Engineer: The target is a ketopantoate reductase N-terminal domain-containing protein from Actinomycetes: MTESPWSVAVVGPGGVGGLVGALLTRAGHPVVYVARPDTVAALTASGLDVSSVQYGDFHVPAAAVPRLASPVDVCVVAVKATTLGAALDCVPAQVLGDSLLLPLLNGVDHMTVLRRSFPAA

The starting minibinder is: MSMKERVRAFAEVLVKAYRREGADVDYDIEEDKDGNLYLYIYDDNGVLFVLFASEELNEAFRQ

Folding the sequences together gives this model.
């Protein structure tokens, strides 16, 4: 395959979001986590440690920013519905451009918050 | 590329990343009557997670 790496933003570095980003990083794809400033500081200082019976234990460096500043191919939104609105403020539409926005489904509440935050483009 | 083609392309990238680590995962894409896409990532034990794509949502981000 001659395909280029995919650049991926992951909003919400915990749980599924953290794992997805870590596996993509290990596969050679540029990943940036978007998170609250305290989490950005921790990720920048320590990276991300993955402990898994299935995948073993491994560590990846974790690029993280409090607000997305560069275009990506895909933006995975992996936050709980209660924090989704604030998280979306951290990924400005003008930076996302034509990137593919992929929320992690956690119920219908994610769609309600997303529609309210971006009611009509 | 259509949104469905883009979702499928990313799904291939994502499952390859999982399989690189020894995880025997696969994916499926379902489309509802409104054209929304549901990308299921699963293994022998069931669905690990689901990603959602909507033309309406992605168009809203562009404005």
């Amino acid at each position: 395959m001659t395909e280029s790496p995919w650049s991926v933003a992951v909003v919400g570095p915990g749980g599924v979001g953290g794992l997805v980003g870590a596996l993509l990083t290990r596969a050679g794809h540029p990943v940036v986590y978007v998170a609250r400033p305290d989490t950005v500081a921790a990720l920048t200082a320590s990276g991300l440690d993955v402990s898994s019976v299935q995948y073993g234990d491994f560590h990846v460096p974790a690029a993280a920013v409090p607000r997305l500043a560069s275009p990506v191919d895909v933006c995975v939104v992996a936050v709980k519905a209660t924090t989704l609105g604030a998280a979306l403020d951290c990924v400005p539409a003008q930076v996302l451009g034509d990137s593919l926005l992929l929320p992690l489904l956690n119920g219908v509440d994610h769609m309600t918050v997303l529609r309210r935050s971006f009611p009509a483009a | 590329m259509s949104m469905k083609e883009r979702v499928r392309a990313f799904a291939e990238v994502l499952v390859k990343a999982y399989r690189r680590e020894g995880a025997d995962v696969d994916y499926d894409i379902e489309e509802d009557k409104d054209g929304n896409l549901y990308l299921y990532i699963y293994d022998d034990n069931g669905v690990l997670f689901v990603l959602f794509a909507s033309e309406e949502l992605n168009e809203a981000f562009r404005q």

How does it sit?

Analyst: Every structure and outcome here is computed, with nothing measured in a lab. The binder's first helix sets Phe10 into a hydrophobic patch. Its third strand pairs with the backbone of target Pro103 and Leu105, and its second helix covers target Leu101.

Engineer: Binder Ala17 touches target Leu23 and Leu24, and loop residue Glu21 salt-bridges target Arg26. Is A17M/E21S predicted to bind more strongly?

Analyst: No, it appears weaker in the prediction. Met17 adds target Ala27, but Ser21 trades the salt bridge for a hydrogen bond. That trade or methionine's bulk could be responsible.

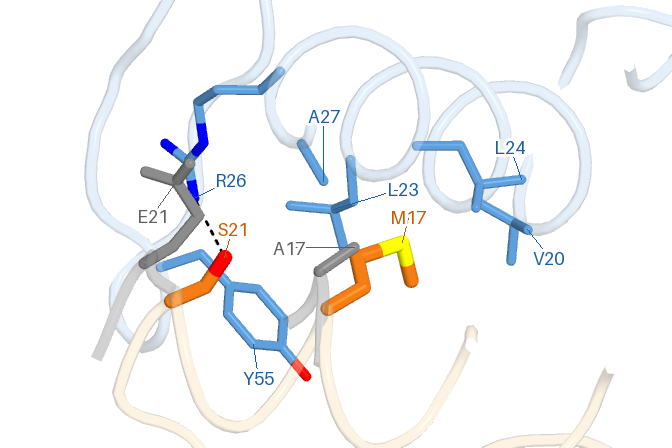
A17M/E21S near target Leu23, Arg26 and Ala27, with old side chains gray, new ones orange and target residues blue. Dashes in these pictures mark polar contacts in a single prediction; the description keeps to bonds found in a majority of the models.

Engineer: Binder Phe10 contacts target Trp6, Leu24, Val74, Val76 and Leu102, while strand residue Asp43 grazes target Gln54. Does F10Y/D43F strengthen binding?

Analyst: No, predicted binding weakens. Phe43 rests against Gln54, but Tyr10 loses Leu24 and Val76. A hydroxyl may suit this greasy patch poorly, though neither mutation is isolated.

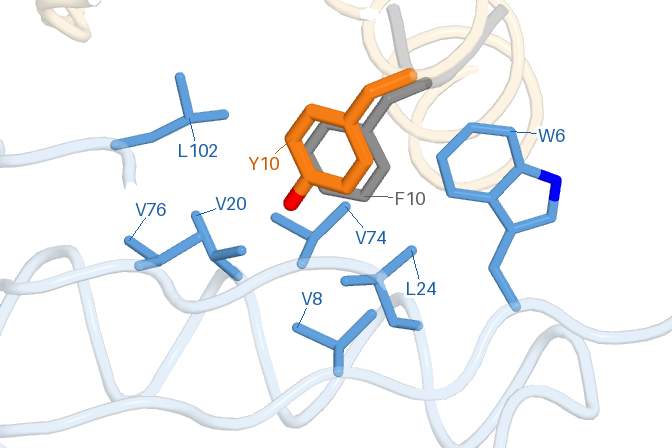
F10Y among target Trp6, Leu24, Val76 and Leu102.

Engineer: Binder Tyr18, ending the first helix, touches target Leu23 and Tyr55, and Val50 pairs with target Leu105. Does Y18F/V50T make a weaker binder?

Analyst: Not weaker, just equivalent, as modelled. Phe18 exchanges Tyr55 for target Leu19, and Thr50 preserves the backbone pairing.

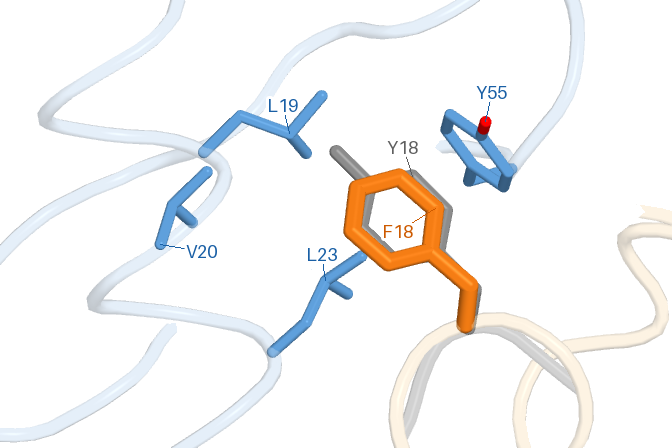
Y18F beside target Leu19, Leu23 and Tyr55.

Engineer: Suppose E21A/E56D were present, changing the binder's Glu21 bridge and its noncontacting second-helix Glu56. Would it be a poorer binder?

Analyst: No, it is predicted to be about as good. Ala21 only grazes target Arg26, so that bridge seems dispensable.

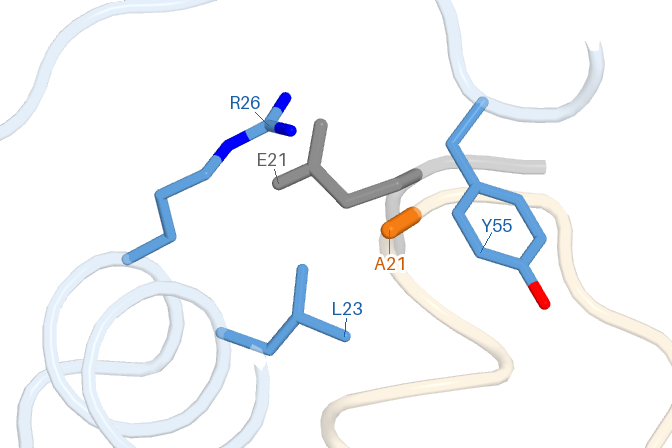
E21A near target Leu23 and Arg26.

Engineer: Is Y18F/A60W predicted to bind more strongly? It revisits binder Tyr18 and changes Ala60, which has no steady contact.

Analyst: No, it appears comparable. Phe18 again meets target Leu19 and Leu23, and Trp60 finds no lasting partner.

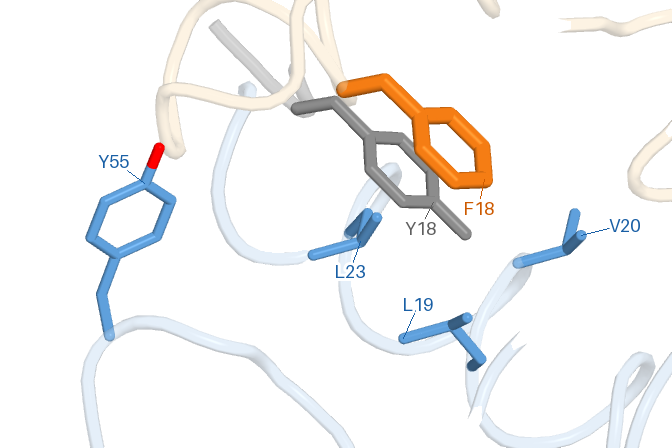
Y18F near target Leu19 and Leu23.

Engineer: Binder Leu14 touches target Leu24, and strand residue Ala53 skims target Leu101 and Leu102. Does L14W/A53K strengthen binding?

Analyst: No, computed binding stays about the same. Trp14 reaches target Val20 and Val76, and Lys53 target Leu100 and Leu102. Lost first-helix packing may offset these gains.

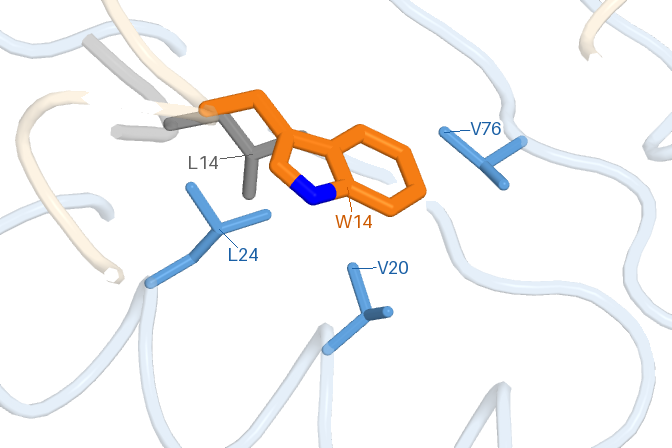
L14W among target Val20, Leu24 and Val76.

Engineer: In the binder's second helix, Asn58 hydrogen-bonds to target Leu101, and Phe61 touches target Leu88, Ala93, Leu96 and Leu101. Does Y18F/V50T/N58Q/F61L make a weaker binder?

Analyst: It is predicted stronger, in fact, and replaces the start as the best design so far. Gln58 bonds to the backbones of target Ser99 and Leu101, while Leu61 keeps Ala93 and Leu96. Y18F/V50T alone is neutral, so the second-helix mutations probably contribute, singly or together.

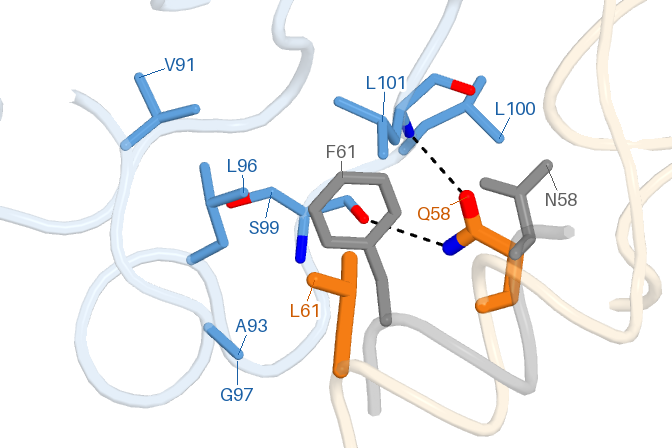
F61L and N58Q near target Ala93, Leu96, Ser99 and Leu101.

Engineer: Binder Arg6 bonds to target Asp98's backbone, and strand residue Leu51 lies against target Leu102 and Leu104. Would adding R6W/L51E give a poorer binder?

Analyst: Yes, a poorer one is predicted. Binder Trp6 touches target Trp6, Asp73 and Leu100 but lacks that bond. Glu51 puts a charge against the same leucines. Either could hurt.

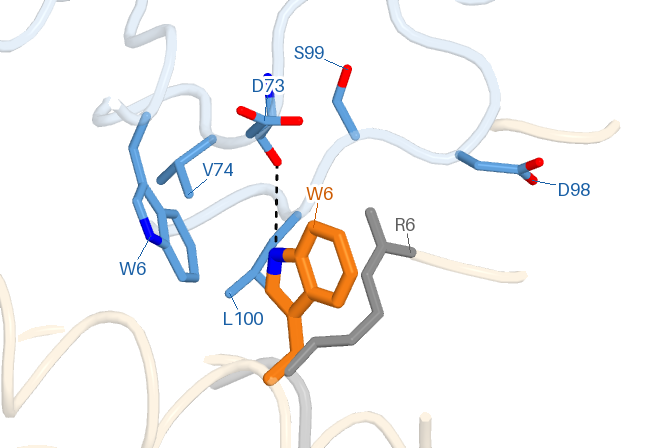
R6W near target Trp6, Asp73, Asp98 and Leu100.

Engineer: Binder Ala9 touches target Trp6, and Lys16 salt-bridges target Glu3. Is A9I/K16M predicted to bind more strongly?

Analyst: No, it looks comparable. Ile9 keeps its partner, and Met16 loses a bridge that apparently matters little.

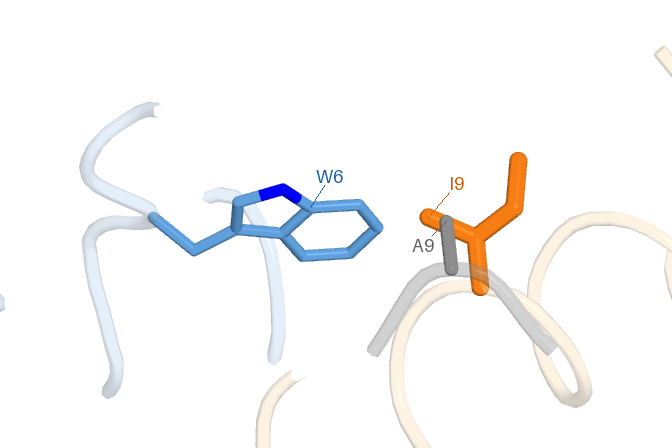
A9I beside target Trp6.

Engineer: Binder loop residue Ala23 touches target Tyr55, and second-helix Leu57 touches target Leu101. Does A23D/L57I strengthen binding?

Analyst: Yes, predicted binding strengthens, making this the best design so far. Asp23 only brushes target Gln54, while Ile57 meets target Met111, Leu114 and Arg115. Packing against that helix may help, but contacts around the binder's loop also shift, so the credit is uncertain.

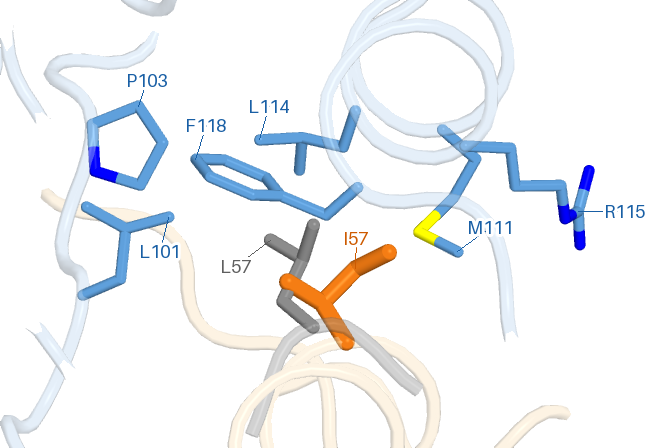
L57I among target Leu101, Met111, Leu114 and Arg115.

Engineer: Binder Arg6 now also salt-bridges target Asp98, and Val13 touches target Trp6 and His29. Does R6Q/V13I/D23A/I57L, which includes reversing the previous pair, make a weaker binder?

Analyst: Yes, a weaker one, as computed. Ile13 keeps its contacts, Ala23 returns to target Tyr55, and Leu57 swaps target Arg115 for Leu101. Gln6 loses Asp98, which may add to the cost of reverting.

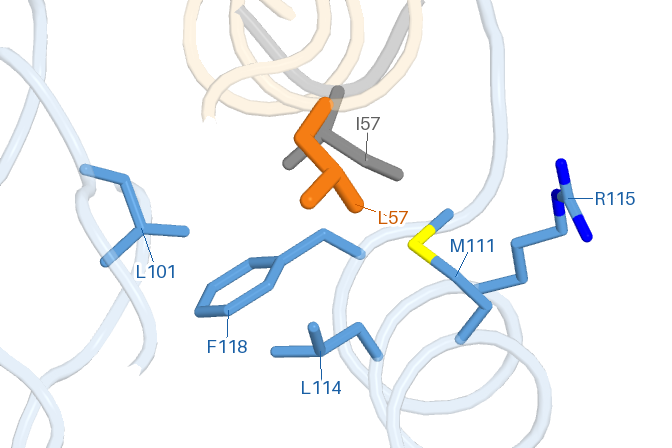
I57L near target Leu101, Met111 and Arg115.

Engineer: Suppose L14W/L51I/A53Y/L61R were present. Binder Leu14, Leu51 and Ala53 sit as before, and Leu61 touches target Ala93, Leu96 and Phe118. Would binding be poorer?

Analyst: Yes, it is predicted to be far poorer. Trp14 reaches target Val20 and Val76, Ile51 and Tyr53 share target Leu102, and Arg61 touches target Leu96 and Leu101. Crowding, or charge on a hydrophobic surface, could explain it.

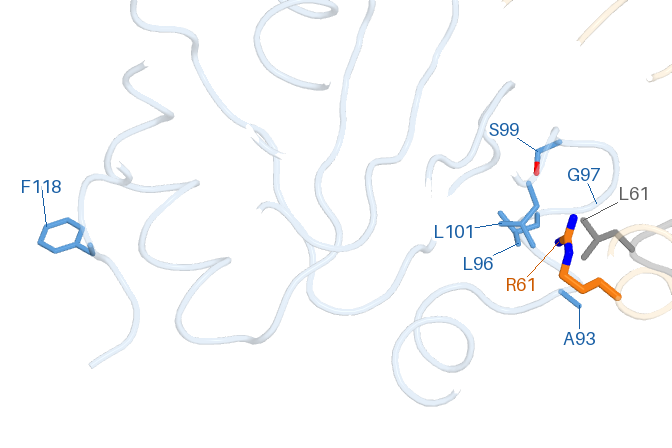
L61R near target Ala93, Leu96, Leu101 and Phe118.

Engineer: Binder Phe52 lies against target Pro103, His110, Met111 and Leu114, while Arg6 holds target Asp98. Is R6F/F52Y predicted to bind more strongly?

Analyst: No, it is modelled as far weaker. Phe6 touches target Trp6 and Leu100 but loses Asp98. Tyr52 keeps its backbone bond and gains target Leu105, yet loses packing with Pro103 and His110. Both mutations may contribute.

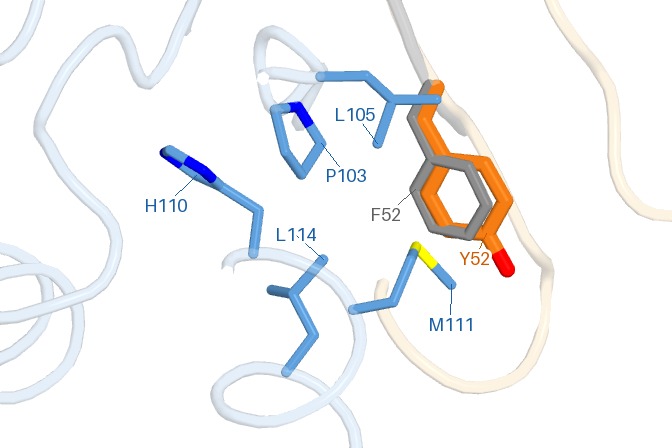
F52Y among target Pro103, Leu105 and His110.

Engineer: Binder Leu14, Lys16 and Phe52 have the contacts already described, and Ala60 skims target Phe118. Does L14G/K16R/F52W/A60D strengthen binding?

Analyst: No, predicted binding gets far weaker. Arg16 keeps the bridge to target Glu3, but Gly14 and Asp60 lack steady contacts, and Trp52 leaves target His110, Met111 and Leu114. Lost packing is a likely cause, and glycine may destabilize the first helix.

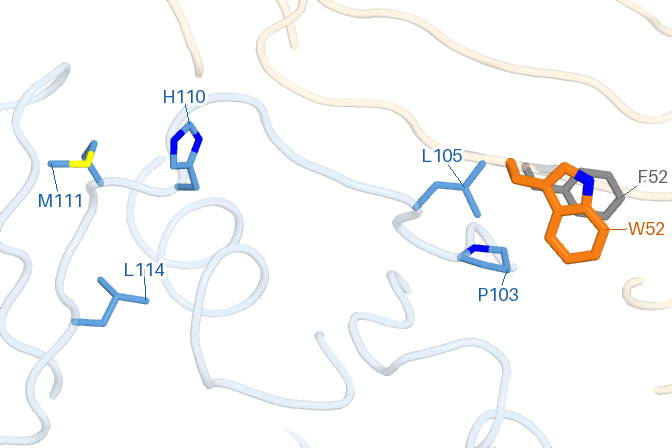
F52W near target Pro103, Met111 and Leu114.

Engineer: Binder Asp23 brushes target Gln54, and Leu51 contacts target Leu102 and Leu104. Does D23R/L51Y make a weaker binder?

Analyst: Yes, a weaker one is expected. Arg23 touches target Gln54 and Tyr55, and Tyr51 adds target Val76 and Pro103. With gains and losses elsewhere, the contacts offer no clear explanation.

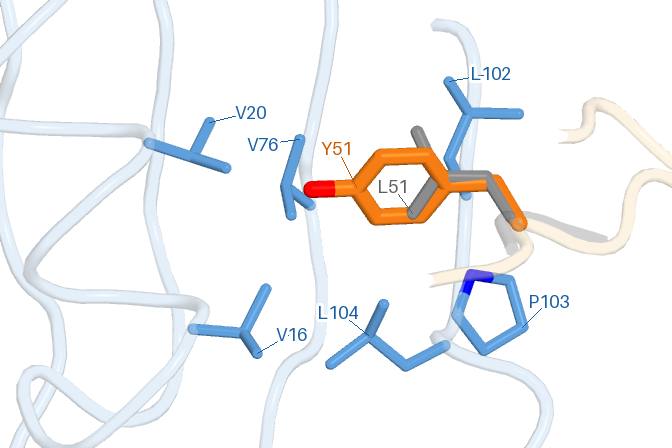
L51Y among target Val76, Leu102 and Leu104.

Engineer: Binder Ala17 touches target Leu23 and Leu24, and first-strand Glu30 has no steady partner. Would A17V/E30Q give a poorer binder?

Analyst: No, a better one is predicted, and both mutations stay. Val17 keeps both leucines, Gln30 remains unengaged, and binder Phe18 gains a backbone hydrogen bond to target Tyr55. Valine may fit more snugly, though its effect is not isolated.

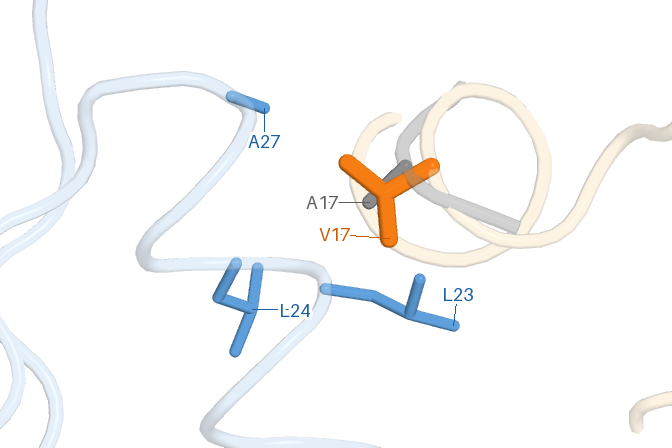
A17V beside target Leu23, Leu24 and Ala27.

Engineer: Which design is best overall?

Analyst: The one carrying A17V/Y18F/A23D/E30Q/V50T/L57I/N58Q/F61L, predicted to bind far better than the start: MSMKERVRAFAEVLVKVFRREGDDVDYDIQEDKDGNLYLYIYDDNGVLFTLFASEEIQEALRQ

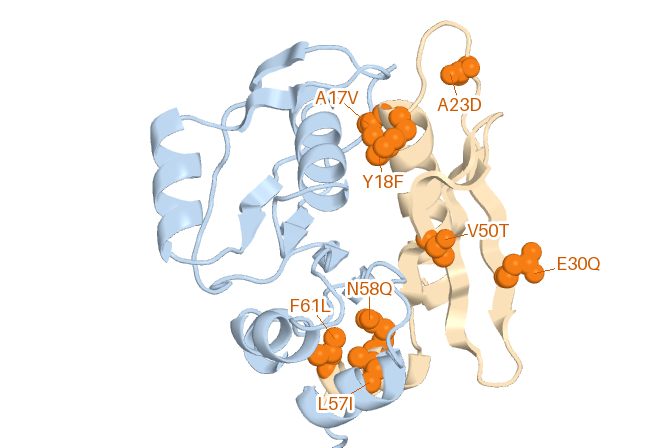
The final complex, with the target pale blue, the binder pale orange and mutated side chains as orange spheres.

Engineer: What does this target want from a binder?

Analyst: The predictions favor backbone pairing through binder positions 50 and 52, surrounded by well-fitted hydrophobic side chains: phenylalanine at 10 and 52, and aliphatic Val17, Leu51, Ile57 and Leu61. They also favor polar anchors, with binder Arg6 holding target Asp98 and binder Gln58 reaching the backbone of target Ser99 and Leu101.

The mutations come in groups, so individual blame is an inference. Still, the predictions argue against replacing binder Arg6, enlarging Phe10 or Phe52, putting charge at 51 or 61, or placing glycine at 14.